# Designing a nanobody against D,D-heptose 1,7-bisphosphate phosphatase

The target is D,D-heptose 1,7-bisphosphate phosphatase from Hirschia: MNKREYSSPKRPALFLDRDGVINVDKGYVDTPDGFEFIPGAIDTIAAFNKANWRVFVVTNQTGIAHGHYTEEDMFRVHAYMQSQLSKHNASIDRIYYCPYDIRGSVTRYCIESEDRKPASGMLLKAMEDFPTIEEASFLIGDKPTDITAAQGAGIKSYLFKADNLLEFVQTIKDENIQKVFDSAS

The starting nanobody, numbered sequentially along its chain, is: QVQLQESGGGLVQAGGSLRLSCAASGRTLSLYAMGWFRQAPGKEREFVTAIIWGGDYTNYADSVKGRFTISRDNAKNTAYLQMNSLKPEDTAVYYCAGFGIDPERGLSLYFYWGQGTQVTVSS

All structures and outcomes here are computational predictions about the interface, not measurements.

## CDR3 and the target strand around I95

Step 1. Per the model, Y57I+L109W probably impairs recognition of the target severely. In CDR2, isoleucine keeps contact with target P32 and reaches Y80, but lacks tyrosine's hydrogen bond to D33. In CDR3, W109 still lies against target F75, H78 and I95, yet the loop's backbone hydrogen bonds to target I95 and Y97 disappear. The bulky indole may pry the loop off this strand, though neither swap is tested alone. The starting design remains the parent.

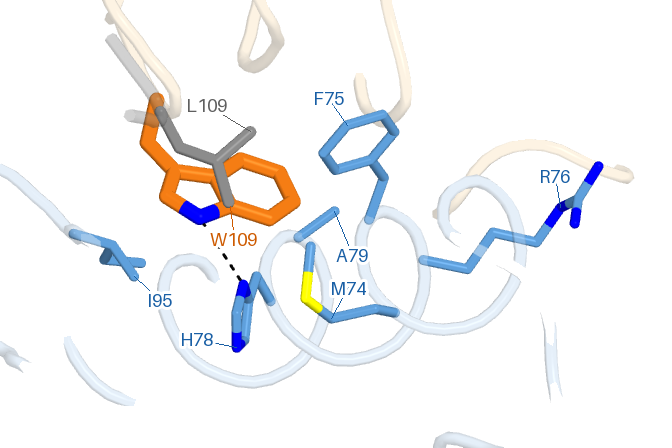
L109W beside target F75, H78 and I95, with the old side chain gray, the new one orange and target residues blue. Each close-up shows one of several predicted models, with close polar atoms joined by dashes; a bond that most other predictions lack is treated as absent in the text.

Step 2. L109V seems to enhance predicted affinity, and the variant becomes the parent. Leucine touches target F75, H78 and I95, whereas valine sits against H78, A79 and Q82. The backbone bond to target I95 passes from binder position 109 to S108, and the bond to target Y97 is lost. A shorter hydrophobic side chain may fit better between helix and strand.

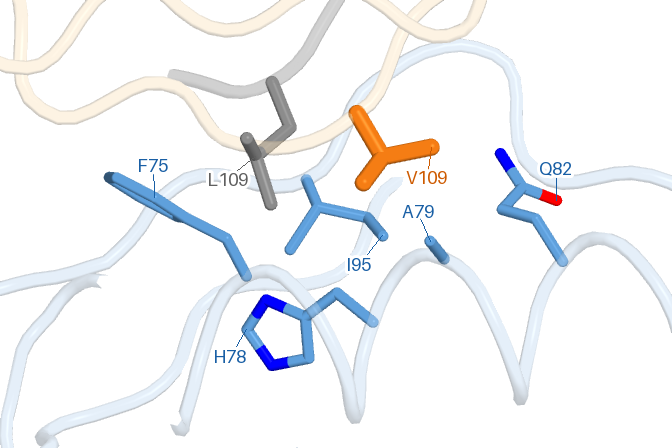
L109V among target F75, H78, A79, Q82 and I95.

Step 3. The L107G+F111W variant is predicted to engage the target less strongly than the parent and is dropped. Glycine gives up leucine's packing against target R94 and Y96, while W111 keeps phenylalanine's contact with target Q82. Binder S108 also loses its backbone bond to target I95. Either CDR3 swap could be responsible.

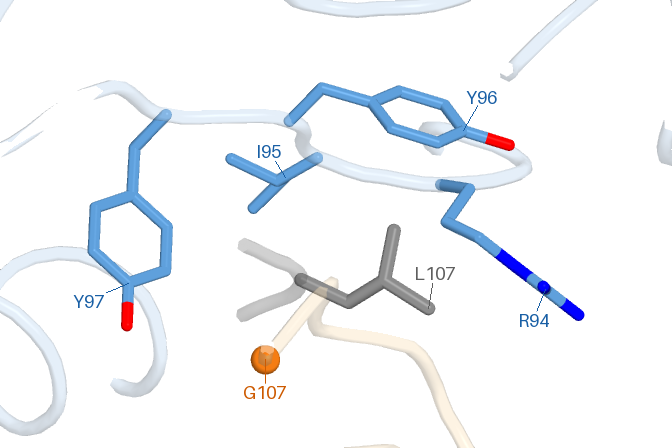
L107G beside target R94, I95, Y96 and Y97.

## CDR2, CDR3 and the target helices

Step 4. Following I52D+R105G, the modelled complex is far less stable, so both swaps are discarded. In the parent, I52 of CDR2 rests on target R76, A79 and Y80, and R105 of CDR3 forms a salt bridge with target D129 and a backbone hydrogen bond with K125. The variant cannot be placed reliably. Burying a carboxylate and removing a salt bridge are both plausible costs.

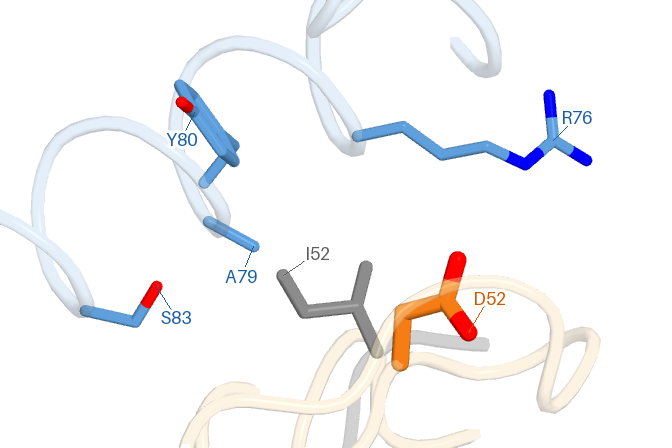
I52D laid onto the parent's pose, near target R76, A79, Y80 and S83.

Step 5. In terms of predicted binding, F111W alone makes the binder inferior to the parent, which stays. Phenylalanine packs against target Q82, but tryptophan only grazes Q82 and S86. Hydrogen bonds to target S83 and I95 also vanish, suggesting that this version of the loop accommodates the larger ring poorly.

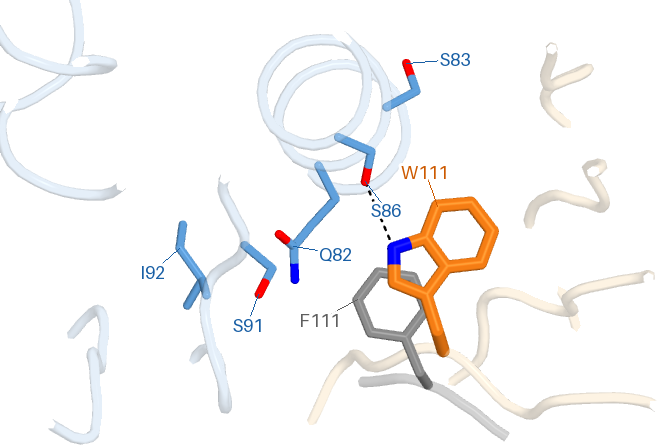
F111W near target Q82, S86 and I92.

Step 6. Per the model, Y57R probably impairs recognition greatly, and it is not kept. A ring resting on target P32 gives way to a flexible, charged chain. Lost packing may matter, but with no dependable structure for the variant, the cause stays uncertain.

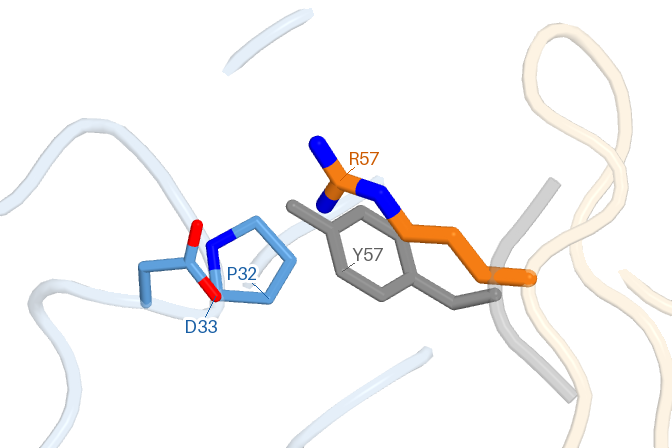
Y57R laid onto the parent's pose, beside target P32 and D33.

Step 7. I101P+F111W seems to raise computed affinity, giving a new parent. Position 101 still touches target F75, and position 111 still touches target Q82. Binder L107 regains its backbone bond to target Y97 as S108 loses its bond to target I95. Since F111W alone hurts the same parent, proline appears to make the difference, perhaps by stiffening CDR3 in a shape that suits tryptophan.

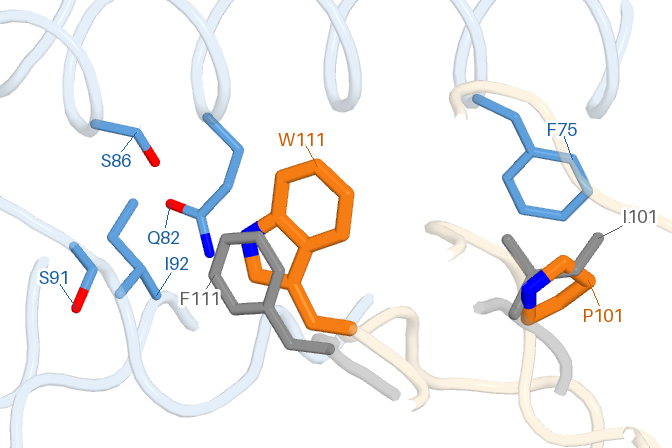
I101P+F111W with target F75, Q82, S86 and I92.

Step 8. The W111K variant is predicted to engage the target far less strongly than the parent and is set aside. Lysine loses the packing against target Q82 and merely brushes S86. The binder shifts, and its L107 comes away from target Y97. A broad ring at position 111 may therefore help seat the whole loop.

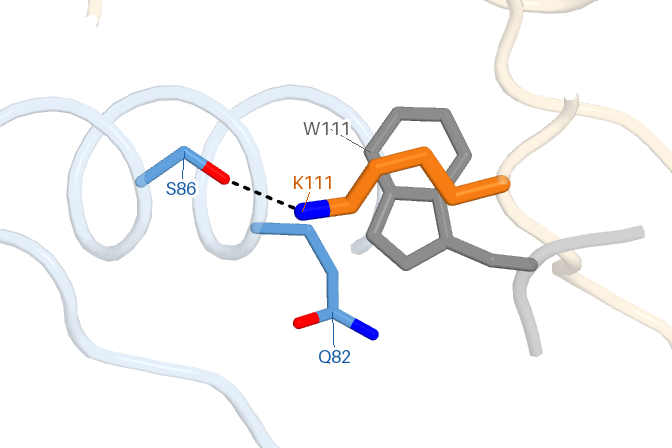
W111K beside target Q82 and S86.

## The middle of CDR3 and target Y97

Step 9. Following E104L+L107N, the modelled complex is less stable, and the parent stands. Position 104 makes no lasting target contact with either side chain. N107 keeps the backbone bond and packing with target Y97 but loses leucine's reach to target P99 and Y100. Binder R105 also comes near the positive charge of target K125. Lost packing or repulsion could contribute, and the swaps cannot be separated.

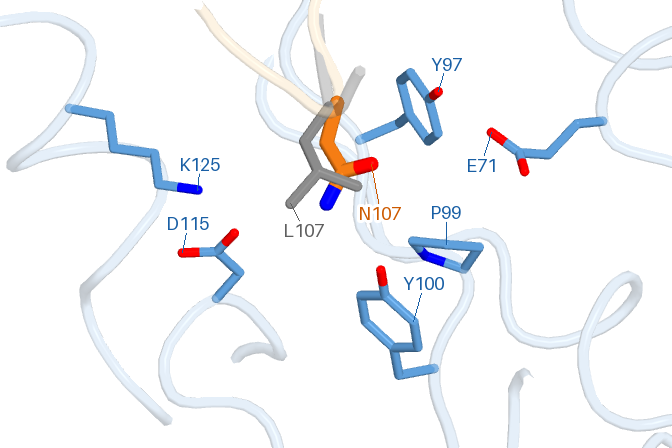
L107N near target Y97, P99, Y100 and K125.

Step 10. For binding the target, L107G+Y110G is expected to make the binder superior to the parent, and both swaps carry forward. G107 sheds leucine's packing but keeps the backbone pairing with target Y97 and adds further hydrogen bonding to it. G110 gives up tyrosine's packing against target K3 and R94. In CDR1, L31 replaces Y32 against target E72 and F75, and binder A33 meets target A79. Glycine's backbone freedom may let the binder settle more closely, though the credit belongs to the pair.

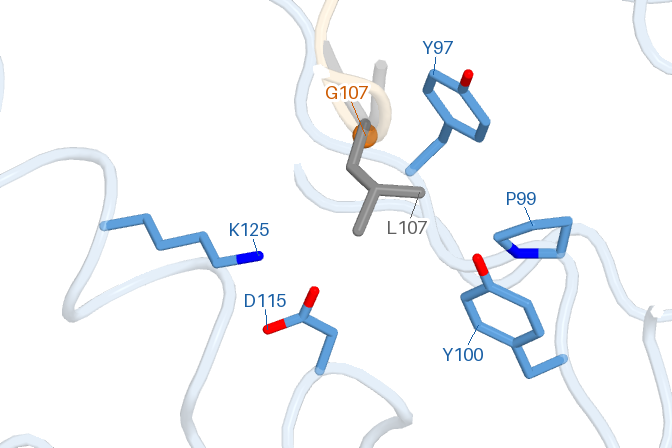
L107G near target Y97, P99 and Y100.

## Contacts across CDR1, CDR2 and CDR3

Step 11. Per the model, A50F+F99L probably leaves recognition intact, and the parent is retained. In CDR2, F50 presses on target S83, which alanine hardly reaches. In CDR3, L99 keeps target Q82 and trades I95 for A79. Binder D62 gains a salt bridge to target K87, but binder L31 and A33 lose their packing, so gains and losses may cancel.

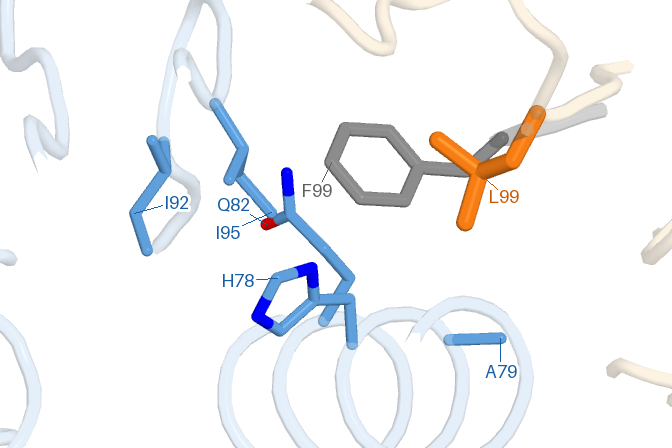
F99L among target H78, A79, Q82 and I95.

Step 12. G54D+G107S seems to leave predicted affinity about the same and is not adopted. D54 gives CDR2 a salt bridge to target R76 where glycine has no stable contact, and binder D102 pairs with target R94. S107 preserves the backbone bond to target Y97. Surface salt bridges often barely repay the cost of displacing water, which may apply here.

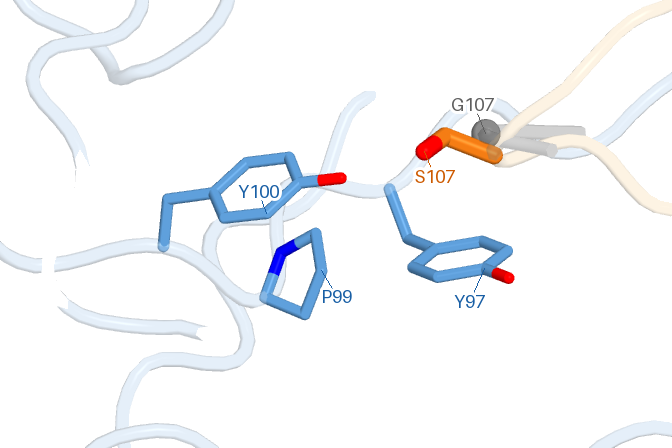
G107S beside target Y97, P99 and Y100.

Step 13. The Y57K variant is predicted to engage the target about as strongly as the parent, which stays. Lysine gives up tyrosine's packing against target P32 and Y80 and its hydrogen bond to D33. These interactions thus look dispensable in this parent. The contacts do not explain why arginine is so costly in the earlier one.

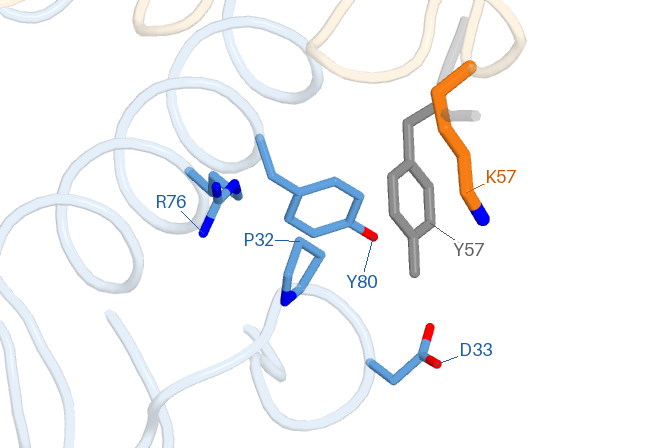
Y57K near target P32, D33 and Y80.

Step 14. Following Y32P+G107Y, the computed complex is about equally stable, so the parent is unchanged. Binder Y32 only skims target A79, whereas proline meets target F75 as binder L31 withdraws. Y107 keeps the backbone bond to target Y97, packs against target Y97, P99 and Y100, and hydrogen bonds to Y100. The added contact brings no evident net gain.

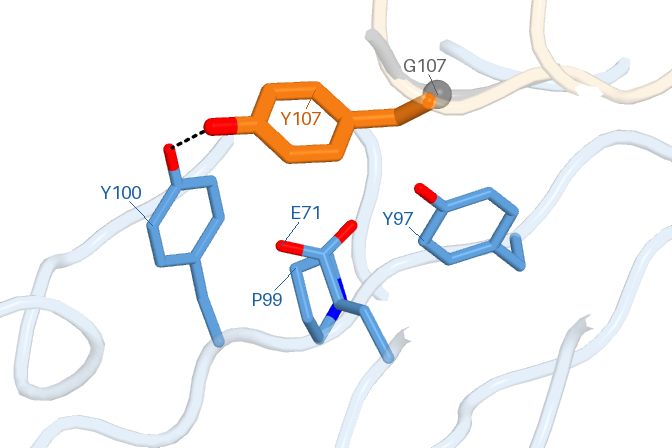
G107Y beside target E71, Y97, P99 and Y100.

Step 15. In terms of predicted binding, Y57W+R105S puts the binder on par with the parent and is not carried forward. Tryptophan preserves the packing against target P32 and Y80 without the bond to D33. Serine removes both arginine's salt bridge to target D129 and its closeness to the positively charged target R94, changes that may offset each other.

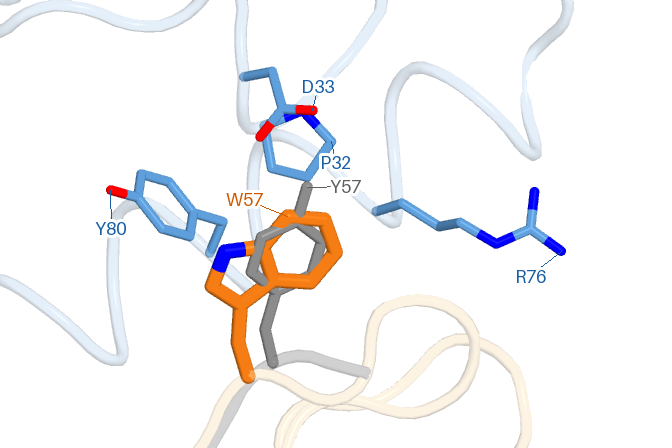
Y57W near target P32, D33 and Y80.

Step 16. Per the model, Y32F probably leaves recognition unchanged, and the parent stands. Where tyrosine scarcely reaches target A79, phenylalanine lies against E72 and F75. Binder W113 gains a backbone hydrogen bond to target N2, while G107 loses its additional bond to target Y97. The hydroxyl at binder position 32 appears unnecessary.

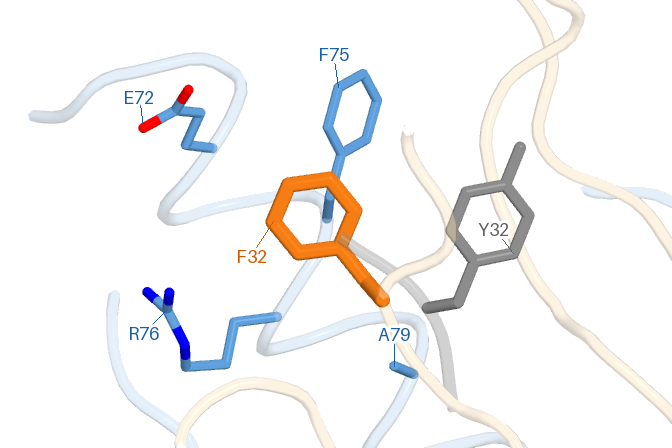
Y32F beside target E72, F75, R76 and A79.

Step 17. A33W seems to leave modelled affinity intact and is not adopted. Tryptophan extends alanine's contact with target A79 to Q82 and S83. Binder Y32 gains packing on the helix, but L31 loses its own and G107 loses its additional bond to target Y97. The bulk apparently redistributes contacts without improving the fit.

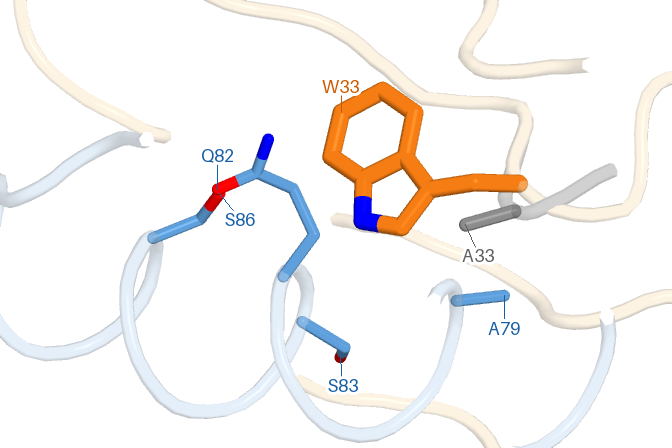
A33W along target A79, Q82, S83 and S86.

## The whole interface

The best design comes from step 10, carries I101P+L107G+L109V+Y110G+W111 in place of F111, and is predicted to bind far better than the start: QVQLQESGGGLVQAGGSLRLSCAASGRTLSLYAMGWFRQAPGKEREFVTAIIWGGDYTNYADSVKGRFTISRDNAKNTAYLQMNSLKPEDTAVYYCAGFGPDPERGGSVGWYWGQGTQVTVSS

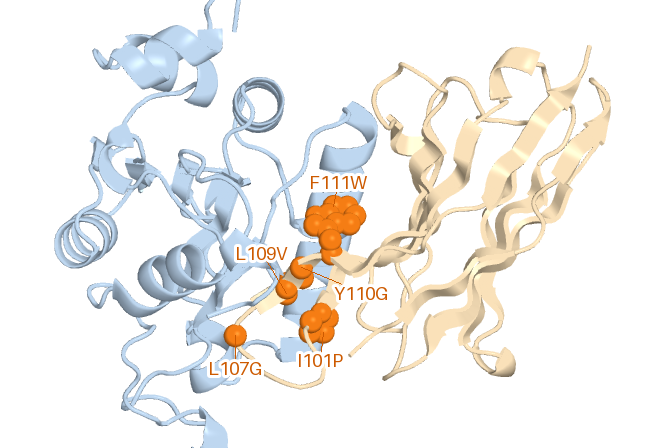
The final complex, with the target pale blue, the binder pale orange and side chains that differ from the start as orange spheres.

The predictions favor a CDR3 whose backbone pairs with target I95 and Y97 while its side chains cover the helix at target F75 and Q82. On the binder, they prefer a compact hydrophobic valine at 109, an aromatic ring at 111 (tryptophan when accompanied by proline at 101), and glycines at 107 and 110 together. With G110 present, serine or tyrosine at 107 also appears tolerable.

Binder I52, against target A79 and Y80, is probably best left hydrophobic, and framework F37 and F47 cover target S86, though their importance is untested. Binder positions 32, 33, 57 and 105 accept the swaps tried in the best design without a predicted gain. The predictions disfavor lysine at 111 and, in an earlier parent, arginine at 57. With less certainty, because each comes with a second swap, they also disfavor tryptophan at 109 and aspartate at 52.